Student: The target is a DUF2188 domain-containing protein from Cupriavidus: MASKNIHVVPTYNGWAVQLEGGSGNEQRFTCQQHAIATGTEKAKRAKVELLIHGRDGQIHERNSFGQDTPDVQG

The starting antibody Fv is: VH: EVKLEESGGGLVQPGRSMKLSCVASGFTFSDKAMNWVRQSPEKGLEWIAQITLTKIGGETYYSDSVKGRFTISRDDSKSSVYLQMKNLRSEDMGIYYCTWFNGGSQNWGQGTSVTVSS VL: DVVMTQTPLSLPVSLGDQASISCRSSQSLDDEDEPTYLHWYLQKPGQSPKLLIHRVSNRASGVPDRFSGSGSGTDFTLKISRVEAEDLGVYFCSQHSNLLRTFGGGTKLELK

Co-folded model of the target and the binder:
Amino acid sequence: MASKNIHVVPTYNGWAVQLEGGSGNEQRFTCQQHAIATGTEKAKRAKVELLIHGRDGQIHERNSFGQDTPDVQG
Amino acid sequence: EVKLEESGGGLVQPGRSMKLSCVASGFTFSDKAMNWVRQSPEKGLEWIAQITLTKIGGETYYSDSVKGRFTISRDDSKSSVYLQMKNLRSEDMGIYYCTWFNGGSQNWGQGTSVTVSS
Amino acid sequence: DVVMTQTPLSLPVSLGDQASISCRSSQSLDDEDEPTYLHWYLQKPGQSPKLLIHRVSNRASGVPDRFSGSGSGTDFTLKISRVEAEDLGVYFCSQHSNLLRTFGGGTKLELK
Repeated sequence: MASKNIHVVPTYNGWAVQLEGGSGNEQRFTCQQHAIATGTEKAKRAKVELLIHGRDGQIHERNSFGQDTPDVQG
Repeated sequence: EVKLEESGGGLVQPGRSMKLSCVASGFTFSDKAMNWVRQSPEKGLEWIAQITLTKIGGETYYSDSVKGRFTISRDDSKSSVYLQMKNLRSEDMGIYYCTWFNGGSQNWGQGTSVTVSS
Repeated sequence: DVVMTQTPLSLPVSLGDQASISCRSSQSLDDEDEPTYLHWYLQKPGQSPKLLIHRVSNRASGVPDRFSGSGSGTDFTLKISRVEAEDLGVYFCSQHSNLLRTFGGGTKLELK
């Protein structure tokens, strides 16, 4: 199964979690934090990046959950 | 160096159509949501439309003043964003900028002028 | 739509003066968990607008520290501690409300 990055994006009435490539299935949320929580779980499971957009539509944050994720205590 | 260059403006009669173009360079165009903003003496700065990244569906959003009449589109292979304007009205007159917003920076083109006159 | 109202419309100053420009929104821009997307722009004569302050109080790169922004809720202020000739022009505020954005009408900073 090809792994595609996951985005949290604003919508007119809230937020959505979307898969790159436009699979057609998006989950909608009224609160960004709920969208981020869901997107994070999906990105961790798929070992891809989560890209979080702000209200301006631009990518503000990228979180990687692939093999390069640090395993070292900070 | 980031560059945004708008073109396609000019004189147009009310009720007619016009298509604006904006060519971008100096950044990863496919990673940016792109916008059109217009400026007129009467209304100042007005946001018009946004198009999101192609890889997440290229969703489009419009201000109420242009919804149903204007269409934003993009061609990432040409690093270009477009604004198709139909049924132009006198209140659409102004300088049209393409732009993108980043939390710490923003880039605007030089603008292209649209005059709506009989 | 969120309406942004700027005052004054024109602000005549002498160089070295302190200047203060107000921006008021028709609705609160506060959000418990997210930044307030209230930005300030300067448009110098013959130029495109340029970002000055983003998210209420954060200066854009290269903006001198004589510029400061503050506010919350519906009331926001841009201050210039000592006006210089390069600061003359029209100042705009803007807000973003989930892909929608609106601008204030502008404040012209000009010499007396």

Tutor: Every structure and binding effect here comes from a computer model's judgment of the interface, not from measurement.

Student: With each chain numbered sequentially, the first trial makes light-chain D33Y and Y37R. Asp33 grazes target Gln33, while Tyr37 rests on target Gly54 and Arg55. What happens?

Tutor: The variant ranks worse, so the start remains the working design. No reliable pose emerges, but an arginine facing target Arg55 could replace aromatic packing with charge repulsion.

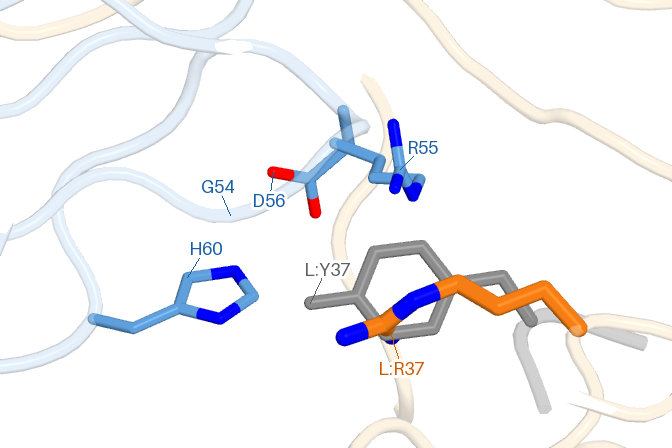
Light-chain Y37R near target Gly54 and Arg55, with the old side chain gray, the new one orange and target residues blue. Dashes in these pictures mark polar contacts in a single prediction; only those that persist from model to model count as bonds in the text.

Student: What about heavy-chain A33L with light-chain L99M? Ala33 sits against target Gly57 and makes a backbone hydrogen bond to target Gln58. Leu99 covers target Pro10 and Thr11.

Tutor: Binding is predicted to weaken. Leu33 keeps the backbone bond, but Met99 only brushes target Pro10 and Arg55, and heavy-chain Gln50 loses its hydrogen bond to the backbone of target Asp56. Either loss may matter.

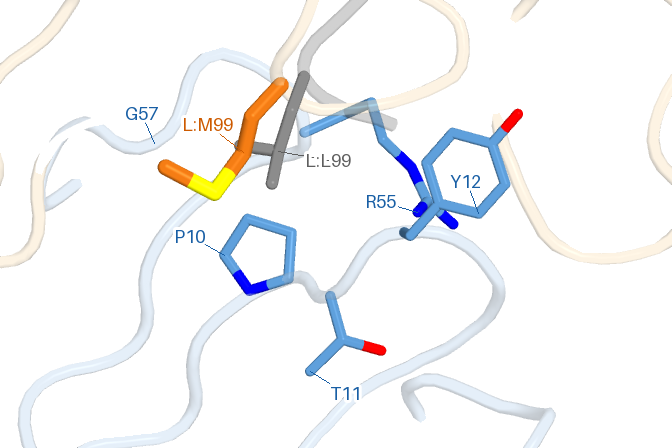
Light-chain L99M beside target Pro10, Thr11 and Arg55.

Student: And heavy-chain A33I with light-chain L99P, at those same contacts?

Tutor: That also ranks worse. Ile33 keeps alanine's contacts, while Pro99 meets target Tyr12 instead. Despite new light-chain hydrogen bonds, heavy-chain Gln50 again loses its bond, and heavy-chain Leu53 leaves target His53. Bulk at heavy-chain 33 may displace its neighbours.

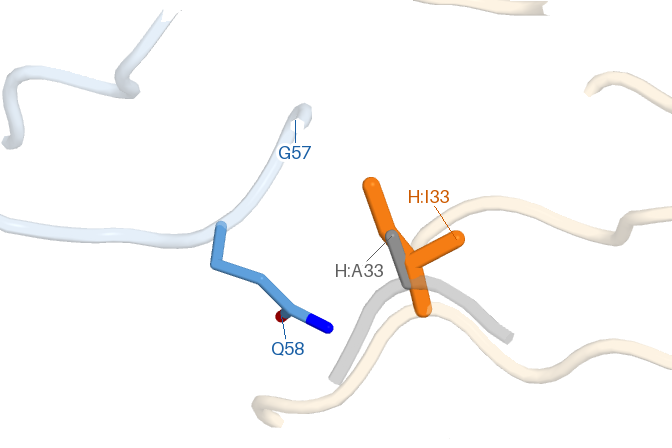
Heavy-chain A33I beside target Gly57 and Gln58.

Student: Suppose the same alanine and leucine shrink, with heavy-chain A33G and light-chain L99T?

Tutor: The pair is predicted to be strongly deleterious, and its placement is uncertain. Both changes remove nonpolar surface, which plausibly loosens the fit against the target's loops.

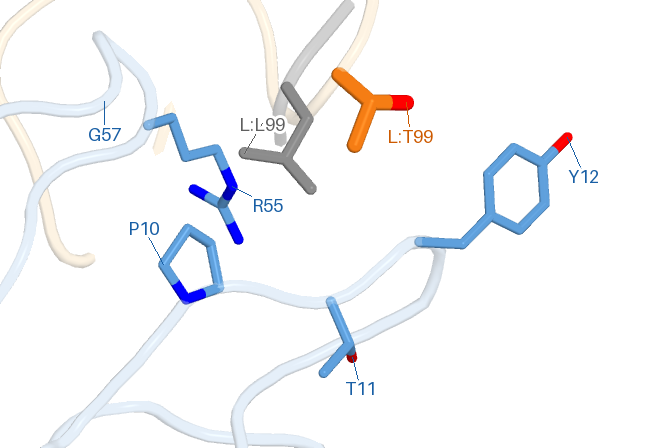
Light-chain L99T near target Pro10, Thr11 and Tyr12.

Student: Next come heavy-chain I56P and light-chain D31S. Ile56 touches target His7, and Asp31 forms a salt bridge with target Arg55.

Tutor: They are predicted to diminish binding. Ser31 has no stable contact. Pro56 meets target His7 and Gln18 and takes over the backbone bond to target Gly21 from heavy-chain Lys55. Proline may reshape the loop unfavourably, though neither change is tested alone.

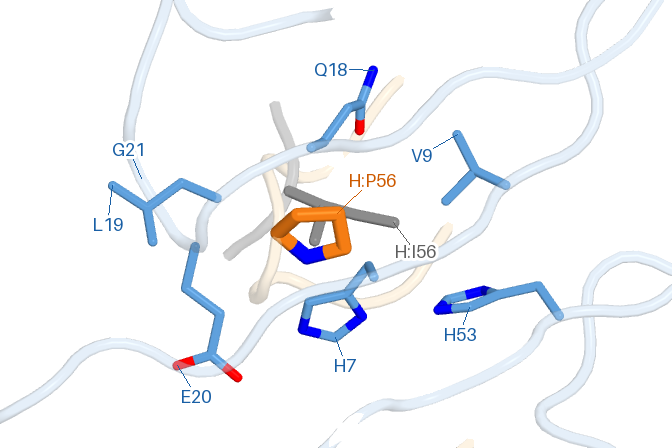
Heavy-chain I56P among target His7, Gln18 and Gly21.

Student: How about heavy-chain F101G with light-chain D31N? Phe101 bonds to target Gln58 through its backbone, and Asp31 has that salt bridge.

Tutor: This ranks better, and both changes enter the working design. Asn31 makes no lasting contact, so the bridge appears dispensable here. Gly101 only skims target Asp56 and Gln58, but heavy-chain Gly103 gains a backbone bond to that aspartate. Removing the ring may let the loop settle differently.

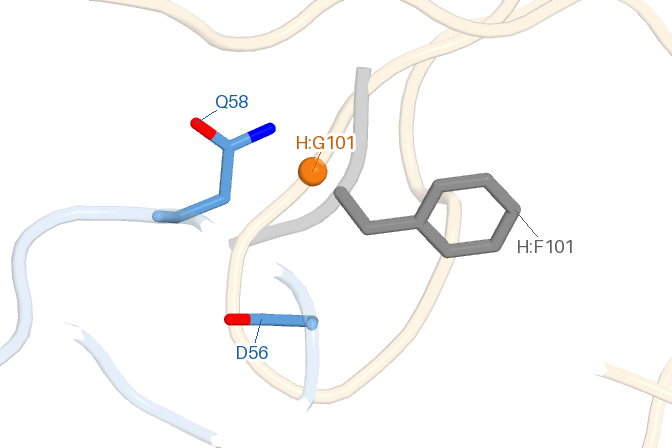
Heavy-chain F101G beside target Asp56 and Gln58.

Student: From there, what do heavy-chain A33H and light-chain L99G do? Ala33 still bonds to target Gln58, and Leu99 lies on target Pro10 and Thr11.

Tutor: Predicted binding falls sharply, with no trustworthy pose. Histidine may be too large for alanine's space, while glycine gives up leucine's packing surface.

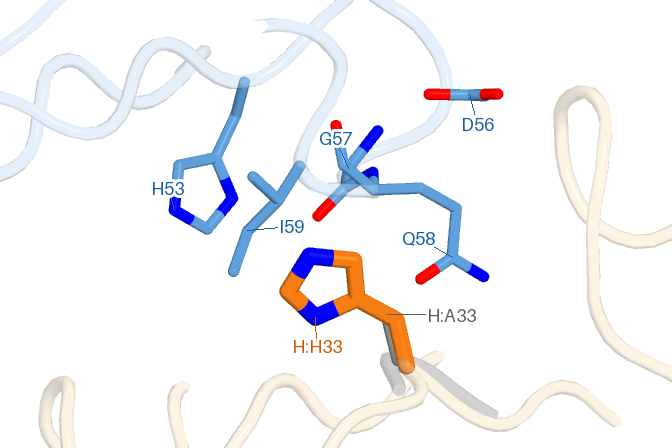
Heavy-chain A33H, laid onto the earlier design's pose, near target Gly57 and Gln58.

Student: Then consider heavy-chain D31F and K55G. Asp31 lightly contacts target Gln58 and Ile59. Lys55 lies against target Glu20, forms a salt bridge with it, and shares a backbone bond with target Gly21.

Tutor: The result ranks far worse and cannot be placed reliably. Glycine may sacrifice packing and slacken the loop, or phenylalanine may fit poorly.

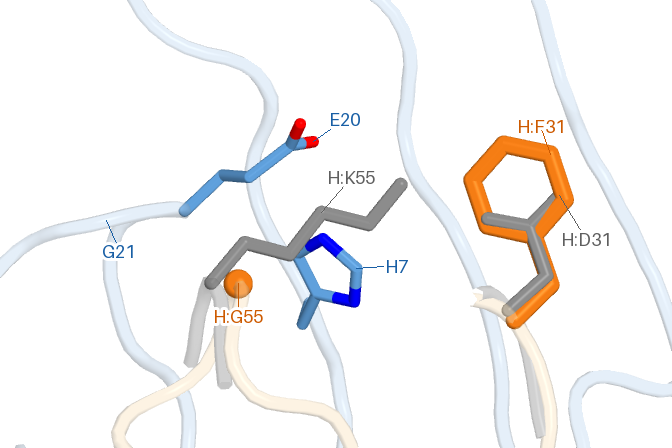
Heavy-chain K55G and D31F, with target His7, Glu20 and Gly21.

Student: What if that lysine changes through heavy-chain K55M, alongside light-chain H96M? His96 rests on target Arg55 and Asp56.

Tutor: This variant is predicted to bind more tightly and becomes the working design. Met55 loses the salt bridge but keeps the other contacts and adds target His7. Met96 retains histidine's partners. Heavy-chain Ile56 gains a backbone bond to target Gln18, while light-chain Arg101 loses its bond to target Asp56. Long, nonpolar side chains may suit these sites, though the credit cannot be divided.

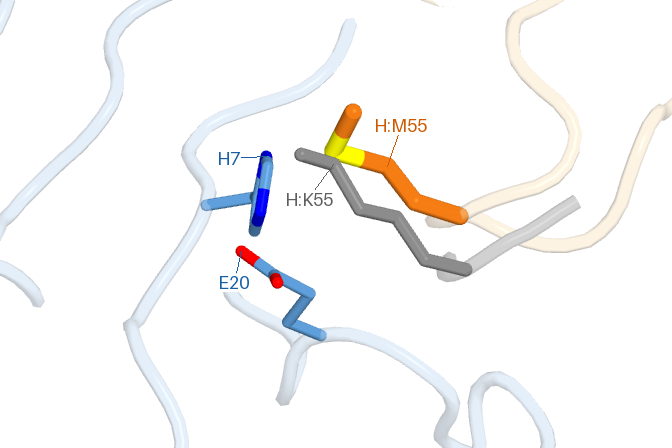
Heavy-chain K55M beside target His7 and Glu20.

Student: Now take heavy-chain A33Y and I56Q. Ala33 contacts target Gly57 and Gln58. Ile56 lies against target His7 and Val9, besides having its new bond.

Tutor: They are predicted to diminish binding greatly. Tyr33 loses the bond to target Gln58, Gln56 makes only glancing contacts, and heavy-chain Gln50 releases target Asp56. Crowding at 33 and lost hydrophobic packing at 56 are both plausible causes.

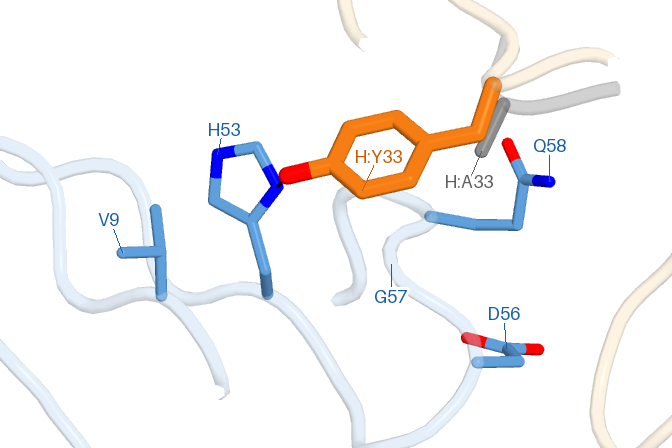
Heavy-chain A33Y near target Asp56, Gly57 and Gln58.

Student: And heavy-chain I56V, at that same isoleucine, with light-chain E34D? Glu34 leans on and hydrogen-bonds to target Trp15, and forms a salt bridge with target Arg55.

Tutor: The predicted effect is about neutral, so neither is kept. Val56 holds isoleucine's contacts and adds target His53. Asp34 keeps the bridge and packing but loses the hydrogen bond. Small gains and losses may cancel.

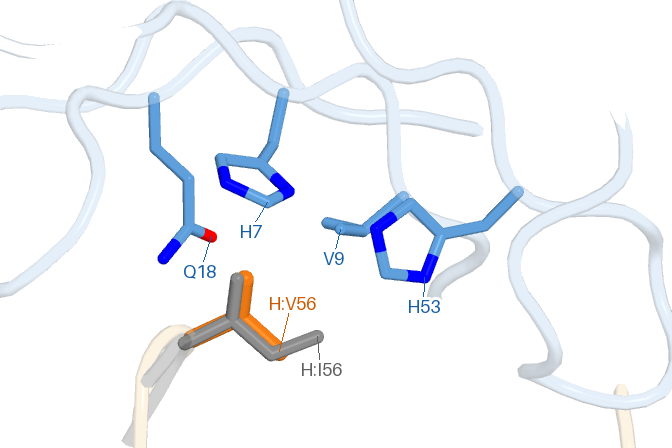
Heavy-chain I56V among target His7, Val9, Gln18 and His53.

Student: Heavy-chain I56V comes up again, with heavy-chain G103E. Gly103 has the backbone bond to target Asp56.

Tutor: Together they are predicted to boost binding, and both are carried forward. Val56 again adds target His53, Glu103 reaches target His60, and heavy-chain Gly101 gains a backbone bond to target Gln58. The previous trial hints that glutamate contributes, without isolating it. Its new packing may outweigh sitting near the like charge of target Asp56.

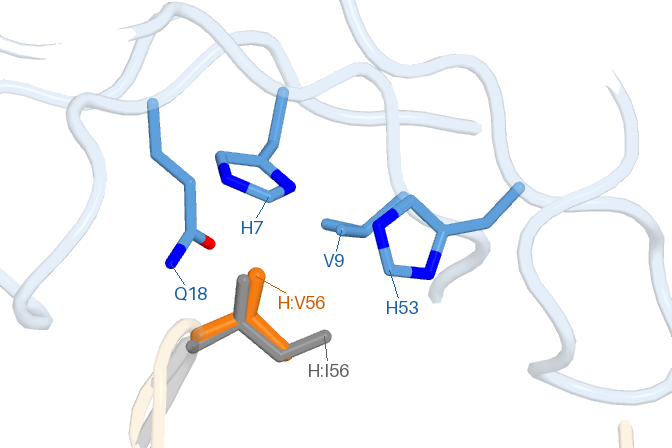
Heavy-chain I56V with target His7, Val9, Gln18 and His53.

Student: What of heavy-chain N102Q and light-chain N98F? Asn102 sits against target Gln58, and Asn98 just reaches target Tyr12.

Tutor: That ranks worse. Gln102 adds contact with target His60 and a bond to the backbone of target Ile59, while Phe98 finds no steady partner. These contacts do not readily explain the decline.

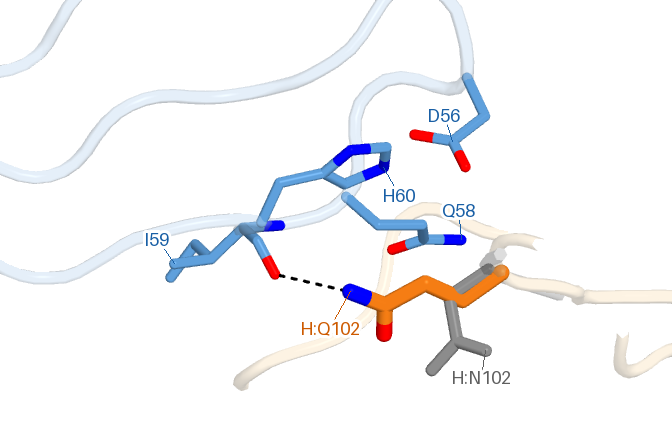
Heavy-chain N102Q near target Gln58, Ile59 and His60.

Student: How do heavy-chain L53N and light-chain L99Y fare? Leu53 covers target His53 and Ile59, and Leu99 now spans target Pro10, Thr11 and Tyr12.

Tutor: They are predicted to be deleterious. Asn53 scarcely reaches leucine's partners, and both Tyr99 and light-chain Leu100 lose target Tyr12. Poorer nonpolar packing is a likely reason.

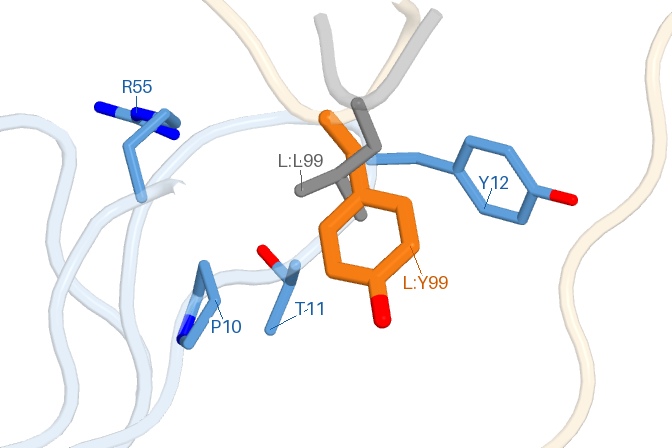
Light-chain L99Y beside target Pro10, Thr11 and Tyr12.

Student: And light-chain M96H with N98S? Met96 lies on target Arg55 and Asp56, while Asn98 grazes target Tyr12.

Tutor: The variant is predicted to bind more weakly. His96 keeps only target Asp56, and Ser98 brushes target Tyr12 and Arg55. Methionine may fit better along the arginine, though serine could also contribute.

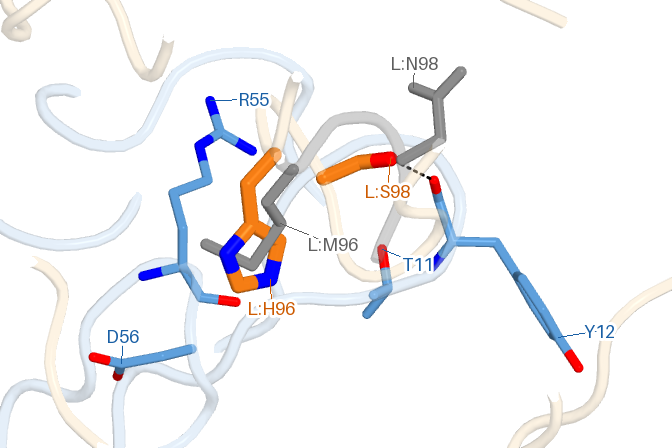
Light-chain M96H and N98S near target Tyr12, Arg55 and Asp56.

Student: Which design is best overall?

Tutor: The working design with heavy-chain K55M, I56V, F101G and G103E, plus light-chain D31N and H96M. It ranks far better than the start and has a confidently predicted interface: VH: EVKLEESGGGLVQPGRSMKLSCVASGFTFSDKAMNWVRQSPEKGLEWIAQITLTMVGGETYYSDSVKGRFTISRDDSKSSVYLQMKNLRSEDMGIYYCTWGNEGSQNWGQGTSVTVSS VL: DVVMTQTPLSLPVSLGDQASISCRSSQSLDNEDEPTYLHWYLQKPGQSPKLLIHRVSNRASGVPDRFSGSGSGTDFTLKISRVEAEDLGVYFCSQMSNLLRTFGGGTKLELK

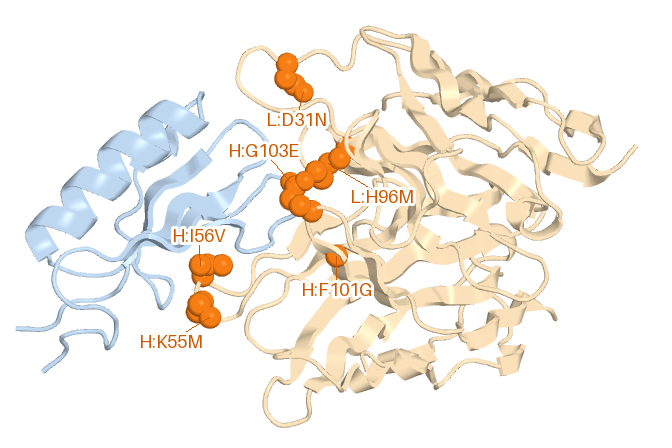
The final complex, with the target pale blue, the binder pale orange and side chains that differ from the start as orange spheres.

Student: So what does this target want from a binder?

Tutor: The predictions favor nonpolar packing supported by backbone hydrogen bonds, though paired changes make each preference tentative. On the heavy chain, that means Leu53, Met55 and Val56 against the target patch around His7, Val9, Glu20 and His53. Small Ala33 and Gly101 bond to target Gln58, Gln50 bonds to target Asp56, and Glu103 meets target His60.

On the light chain, they favor Leu99 across target Pro10 to Tyr12, with acidic Glu34, aromatic Tyr37 and flexible Met96 around target Arg55.

They argue against replacing heavy-chain Ala33 or light-chain Leu99, putting polar side chains at heavy-chain 53 or 56, using glycine at heavy-chain 55 or proline at 56, and placing a positive charge beside target Arg55. Close fit appears to matter more than keeping every salt bridge.